User: The target is a DUF2922 domain-containing protein from Selenomonas, possibly a single domain of it: MKTLKMVFTLEAGGNITYSLNDPKEGLTRKEVTDVMQTMLDKKAVESAGEIATAIKDAYIYDASRLELE
The starting binder is a nanobody: QVQLQESGGGLVQAGGSLRLSCAASGSLSNILRMGWYRQAPGKQRELVAAINRNGKPTYANSVKGRFTISRDNAANTVYLQMNSLKPEDTAVYYCNVLILNGLIGLYDYWGQGTQVTVSS

Backbone model:
């Protein structure tokens, strides 16, 4: 299962991660970071009253569960 | 697709109260923010109140102390309690929902609006 992870830096220096399941195939870093910047511009990202101020990272996390025989 | 249904508007005398409701339905993944905007005749639409994913409210200065925004996450519903209403609060009130979808799109959805009229 693939999950898009979008990591932001909070005003006081901590981080918050937003996750999207089953992201569009072929996403580029620019497509993701453009949206992340818009989220920052709209002040739509925060944790416990602390506003996110910067993009820290963006990546695809791909993990699976293997059933035991 | 997201559908928004507002309710609770109407006519009220100055000093009175109203409670607006907005129920969201449809594809509701990753709601970042829910809120209320208003537009009076001849004026631009303005933010009234918003509540984010973590429940932190933001208010326009003109409504602080009089209006309270809240949300019911189980019902995907946002409320605006409007107390001490003034004639200048007269406007069409629009529900707004900001959604991030899995195609990496950031979308604003809007309700049809509900009229609030405050008579002196």
């Amino acid at each position: 299962m693939k999950t898009l992870k979008m990591v932001f830096t909070l005003e006081a220096g901590g981080n918050i991660t937003y996750s999207l399941n089953d992201p569009k195939e072929g996403l580029t870093r620019k497509e993701v970071t453009d949206v992340m910047q818009t989220m920052l511009d709209k002040k739509a990202v925060e944790s416990a009253g602390e506003i996110a101020t910067a993009i820290k990272d963006a990546y695809i996390y791909d993990a699976s569960r293997l059933e035991l025989e | 697709q997201v559908q928004l249904q507002e309710s609770g508007g109407g006519l009220v005398q100055a000093g009175g109260s109203l409670r607006l409701s907005c129920a969201a339905s449809g594809s509701l993944s990753n709601i970042l923010r829910m809120g209320w905007y208003r537009q009076a005749p001849g004026k631009q639409r303005e933010l009234v109140a918003a509540i984010n994913r973590n429940g932190k409210p933001t208010y326009a200065n003109s409504v602080k102390g009089r209006f309270t925004i809240s949300r019911d996450n189980a019902a995907n519903t946002v409320y605006l309690q409007m107390n001490s209403l003034k004639p200048e609060d007269t406007a069409v009130y629009y529900c707004n929902v900001l959604i991030l979808n899995g195609l990496i799109g950031l979308y604003d959805y809007w309700g049809q609006g509900t009229q609030v009229t405050v008579s002196s």
Where is the site?

Advisor: Numbering each chain sequentially, the target offers strand residues including M6, I16 and Y18, a helical face including V35, M39 and K42, and loops around K24 and from K43 to G49. All structures and binding effects here come from computation, not measurement.

User: Is the L103A variant a stronger binder?

Advisor: Yes, it is predicted to be far stronger, and it becomes the working design. The starting nanobody cannot be placed reliably, whereas this one docks with A103, in CDR3, grazing target K24. Alanine contributes little contact, so the benefit probably comes from removing leucine's bulk.

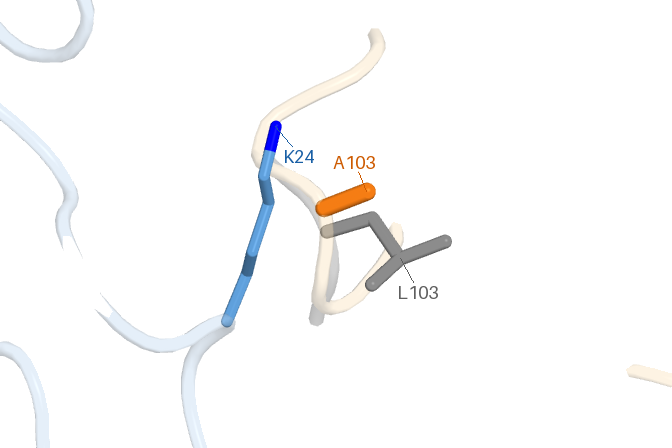
L103A beside target K24, with the old side chain gray, the new one orange and target residues blue. The close-ups each come from a single predicted structure, whose polar contacts are dashed; the description keeps to bonds found in a majority of the models.

User: Is N54D a gain or a loss for binding?

Advisor: A predicted loss, so N54 stays. This CDR2 asparagine makes a backbone-to-backbone hydrogen bond with target A48. Aspartate bonds to the backbone of target A48 and G49 but brings its negative charge near target E46, and in this setting repulsion may outweigh those bonds.

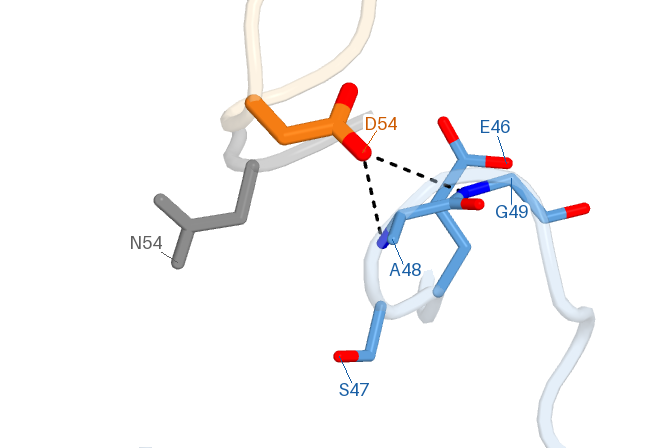
N54D near target E46, A48 and G49.

User: Does L98H bind more tightly or more loosely than the working design?

Advisor: Far more loosely, by prediction. L98 in CDR3 only brushes target K42 and A44, yet histidine leaves no dependable docking. A polar ring may disturb packing that supports the loop.

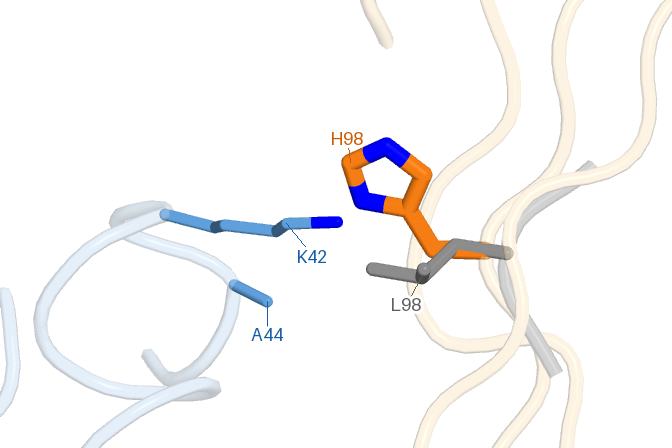
L98H with target K42 and A44.

User: Do R33F, L100M and D108G together make a stronger binder?

Advisor: No, the prediction is a much weaker one, with no settled pose. In the working design, CDR1's R33 hydrogen-bonds to the backbone of target K42 and K43 and rests on target A44. In CDR3, L100 lies against target M6 and M39, and D108 skims target K42. Phenylalanine cannot make arginine's side-chain bonds, but this step isolates no edit.

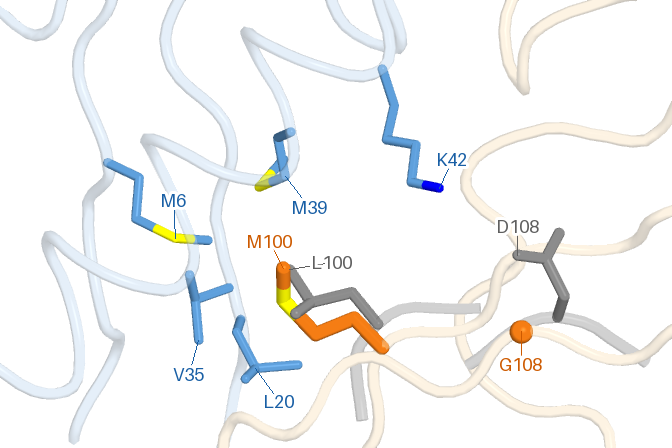
L100M and D108G near target M6, M39 and K42.

User: Is combining N101H, G102K and D108N a gain or a loss?

Advisor: A large computed loss, with no reliable placement. Beforehand, these CDR3 residues meet the target modestly: N101 brushes target L20, G102 pairs backbones with target K24, and D108 grazes target K42. The edits shift the loop toward positive charge, which may suit those lysines poorly.

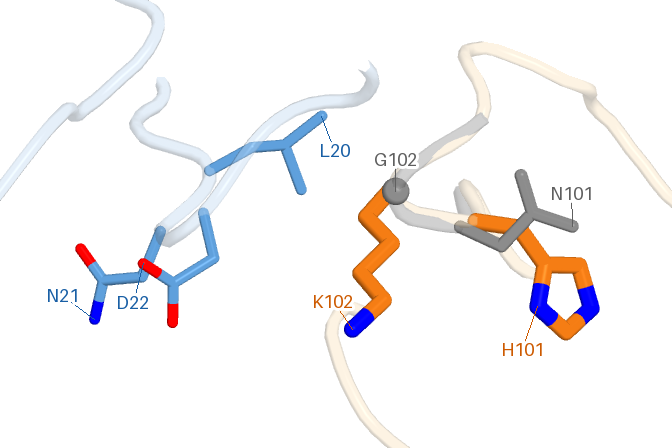
G102K and N101H beside target L20, N21 and D22.

User: Does R53F bind more tightly or more loosely?

Advisor: Much more loosely, as modelled. R53 in CDR2 just reaches target Y18 and E46, while phenylalanine packs against target I16 and Y18. However, binder N30 loses its hydrogen bond to the backbone of target S19, and binder N52 loses hold of target K43 and A44. Here the ring seems to cost more than it adds.

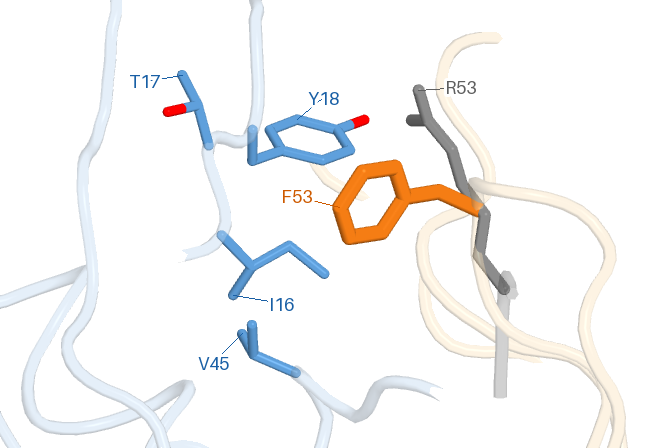
R53F among target I16, T17, Y18 and V45.

User: Is T58S a stronger binder?

Advisor: No, it is expected to be far weaker. Neither residue at this CDR2 position touches the target steadily. Binder R53 gains packing on target Y18, but the same N30 and N52 contacts vanish as in the previous step. Threonine's methyl group may help shape CDR2 indirectly.

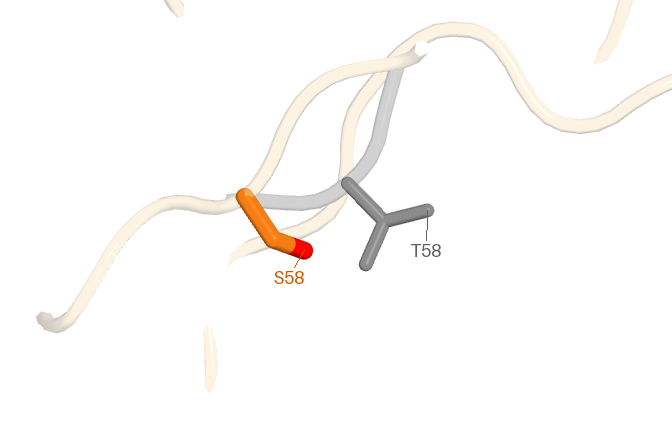
T58S, with no target residue close enough to draw.

User: Are R53Y, G102T and I104W together a gain or a loss?

Advisor: A large predicted loss. I104 in CDR3 sits on target L27 and V35. Tryptophan extends that to target L4, L20, E31 and V32, also bonding to E31's backbone. But the pose shifts: Y53 has no steady partner, and T102 merely grazes target K24, losing the backbone bond. Binder N30 trades target S19 for L20, and binder N52 releases target K43 and A44. The extra bulk may displace the other loops.

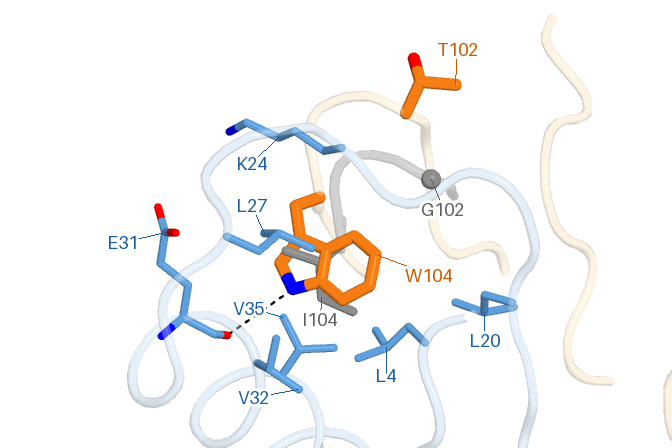
I104W and G102T with target residues including K24, L27, E31 and V35.

User: With L32I, N54D and G102T, is binding tighter or looser?

Advisor: Tighter, by prediction, and all three join L103A in the working design. I32 in CDR1 keeps leucine's packing on target Y18 and M39 and adds target A44. D54 and T102 retain the backbone bonds to target A48 and K24, while adding packing on target I16 and D22, respectively. Binder I104 gains target V32, although binder L100 loses target M39. N54D was unfavorable alone, so its companions may accommodate or outweigh it.

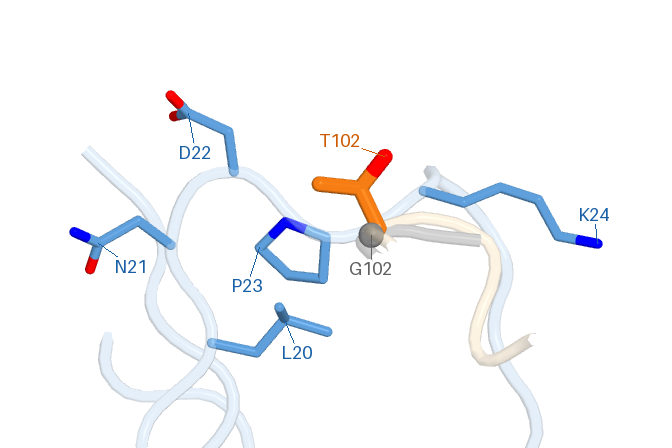
G102T along target L20 through K24.

User: Does R53F make this working design a stronger binder?

Advisor: No, it is predicted to bind about as well, so R53 stays. Arginine now rests on target Y18, and phenylalanine adds target I16, T17 and V45. Binder N30 swaps target S19 for Y18 and L20, and binder D54 bonds to target S47. But binder I32 loses target A44 and binder R33 its bond to target K42, apparently cancelling the gains.

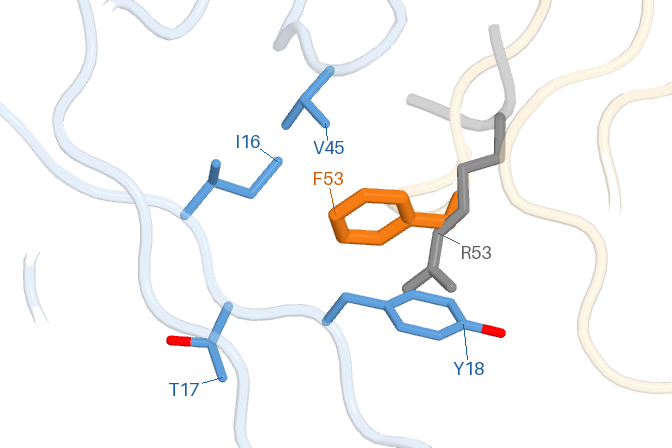
R53F against target I16, T17, Y18 and V45.

User: Are I32Y, N52P and A103L a gain or a loss?

Advisor: A large modelled loss, leaving no trustworthy pose. Tyrosine may crowd I32's place among target Y18, M39 and A44. Proline lacks the amide of CDR2's N52, which hydrogen-bonds to target K43 and E46. A103L, near target K24 and L27, undoes the first step. Any of these could be responsible.

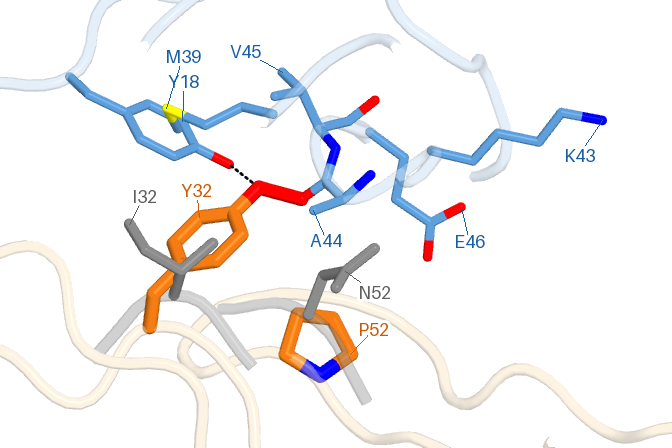
I32Y and N52P near target Y18, M39 and K43 through E46.

User: Does L100F bind more tightly or more loosely?

Advisor: Far more loosely in the prediction. L100 nestles against target M6, and with phenylalanine the nanobody no longer docks convincingly. Both are hydrophobic, so size or shape is the likely problem.

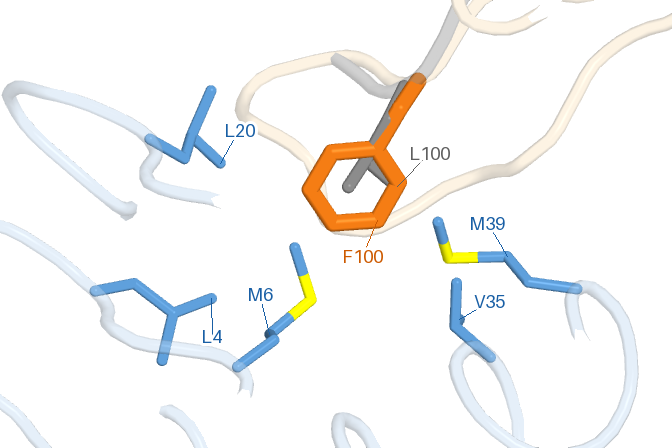
L100F among target M6, L20, V35 and M39.

User: Is K56S a stronger binder?

Advisor: No, it is computed to be much weaker. K56 in CDR2 bonds through its backbone to target E46 and lies across target A48 and G49. Serine packs on and bonds to target A48 only. Binder T58 gains a bond to target E46, and binder N30 meets target L20. However, binder N52 releases target K43 and A44 and switches to E46's backbone, which may explain the loss.

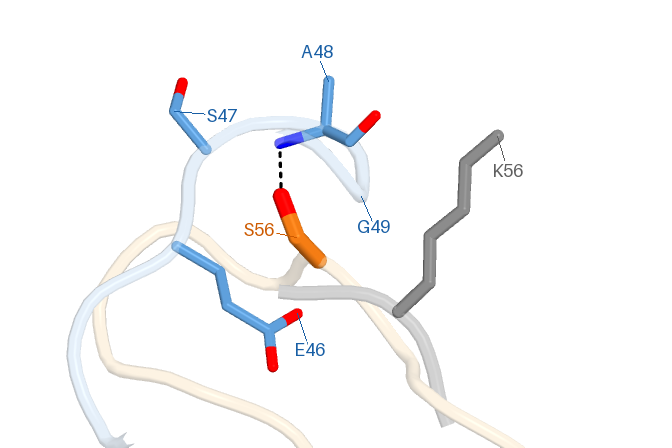
K56S beside target E46 through G49.

User: Is R33P a gain or a loss?

Advisor: A large predicted loss, with no dependable placement. Proline cannot reproduce arginine's bonds to the backbone of target K42 and K43, probably cannot reach target A44, and may also distort CDR1.

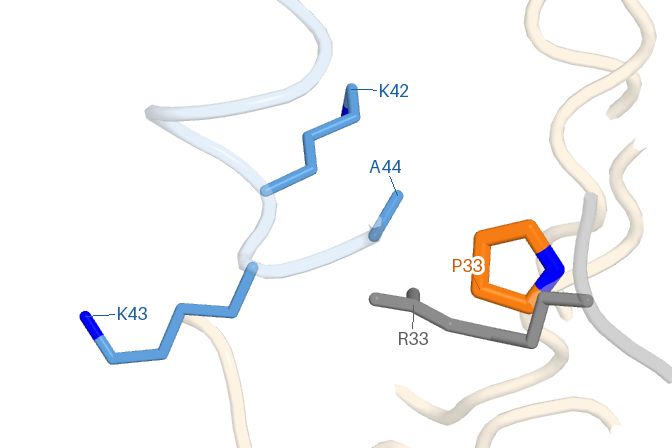
R33P with target K42, K43 and A44.

User: With R53F, K56S and N101D, is binding tighter or looser?

Advisor: Tighter, as modelled, and all three enter the working design. F53 covers target I16, T17, Y18 and V45, where arginine met only Y18. S56 holds target A48, and D101, like asparagine, merely brushes target L20. Binder R33 exchanges its bond to target K42 for a salt bridge with target E46. Binder N30 moves from target S19 to Y18 and L20, and binder I32 loses target A44. Singly, R53F was neutral on this background and K56S harmful, and the contacts do not fully explain the combined gain.

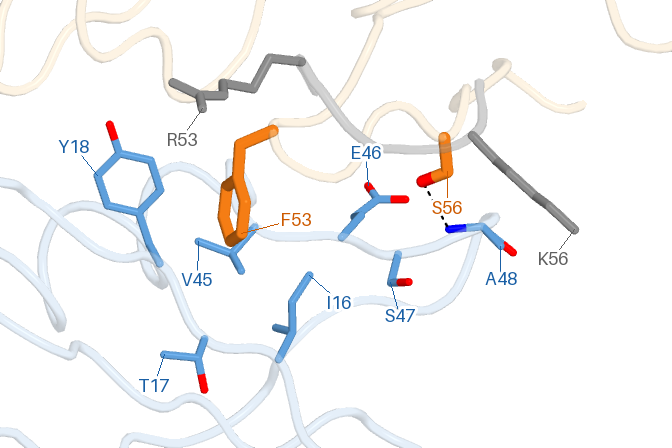
K56S and R53F near target I16, Y18, V45 and A48, with the old binder laid onto the new pose.

User: Do S56N, D101S and D108A make a stronger binder?

Advisor: No, a far weaker one is predicted. N56 still touches target A48 but lacks serine's hydrogen bond, S101 still grazes target L20, and A108 forfeits the salt bridge D108 now makes with target K42. Binder N52 gains a bond to target E46's backbone, but N30's bond to target Y18 goes, as does packing by R33 on target A44 and D54 on target S47. The lost polar contacts are plausible causes.

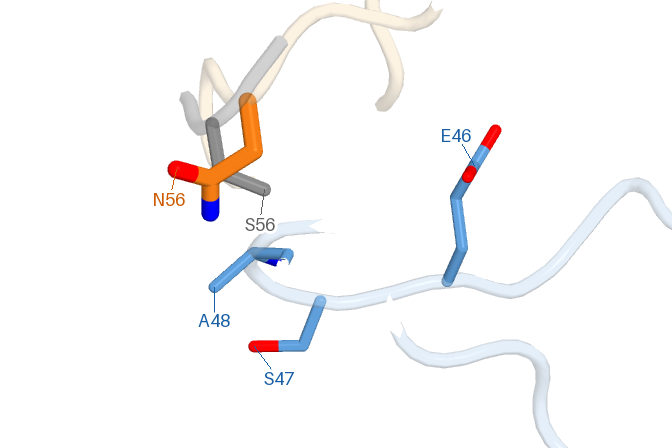
S56N beside target E46, S47 and A48.

User: Are S56F, L98V and D101P a gain or a loss?

Advisor: A large computed loss, without a settled pose. Phenylalanine replaces the small serine bonded to target A48. L98 and D101 only skim target A44 and L20, so valine and proline may act by reshaping CDR3. Their effects cannot be separated.

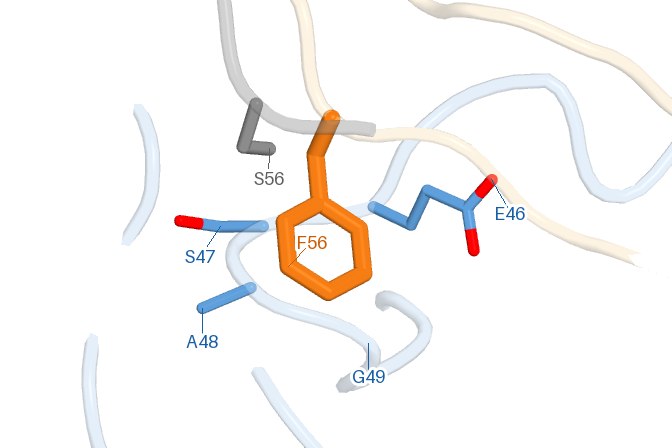
S56F near target E46 through G49.

User: Which design is best overall?

Advisor: The one carrying L32I, R53F, N54D, K56S, N101D, G102T and L103A, predicted to bind far better than the start, with a confidently modelled interface: QVQLQESGGGLVQAGGSLRLSCAASGSLSNIIRMGWYRQAPGKQRELVAAINFDGSPTYANSVKGRFTISRDNAANTVYLQMNSLKPEDTAVYYCNVLILDTAIGLYDYWGQGTQVTVSS

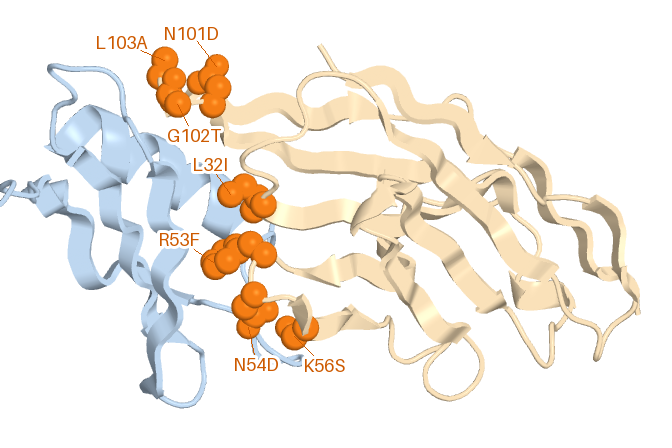
The final complex, with the target pale blue, the binder pale orange and changed side chains as orange spheres.

User: What does this target want from a binder?

Advisor: The predictions favor aliphatic side chains over the target's strands and helix: I32 on target Y18 and M39, L100 on target M6 and Y18, and I104 and L106 around target V35. Aromatic F53 suits the patch at target I16 and Y18, though it brings a gain only alongside other edits.

They also favor polar anchors around that core. R33 holds target K43's backbone and target E46, and D108 pairs with target K42. N30, D54, S56, T58 and T102 hydrogen-bond to target Y18, S47, A48, E46 and K24, respectively.

In the binder, they favor keeping position 103 small and retaining L98 and T58. They disfavor proline at 33, phenylalanine at 100, and added bulk that costs contacts in neighboring loops. Edits at 53, 54 and 56 are best judged in combination, since each loses alone in some setting yet belongs to the best predicted design.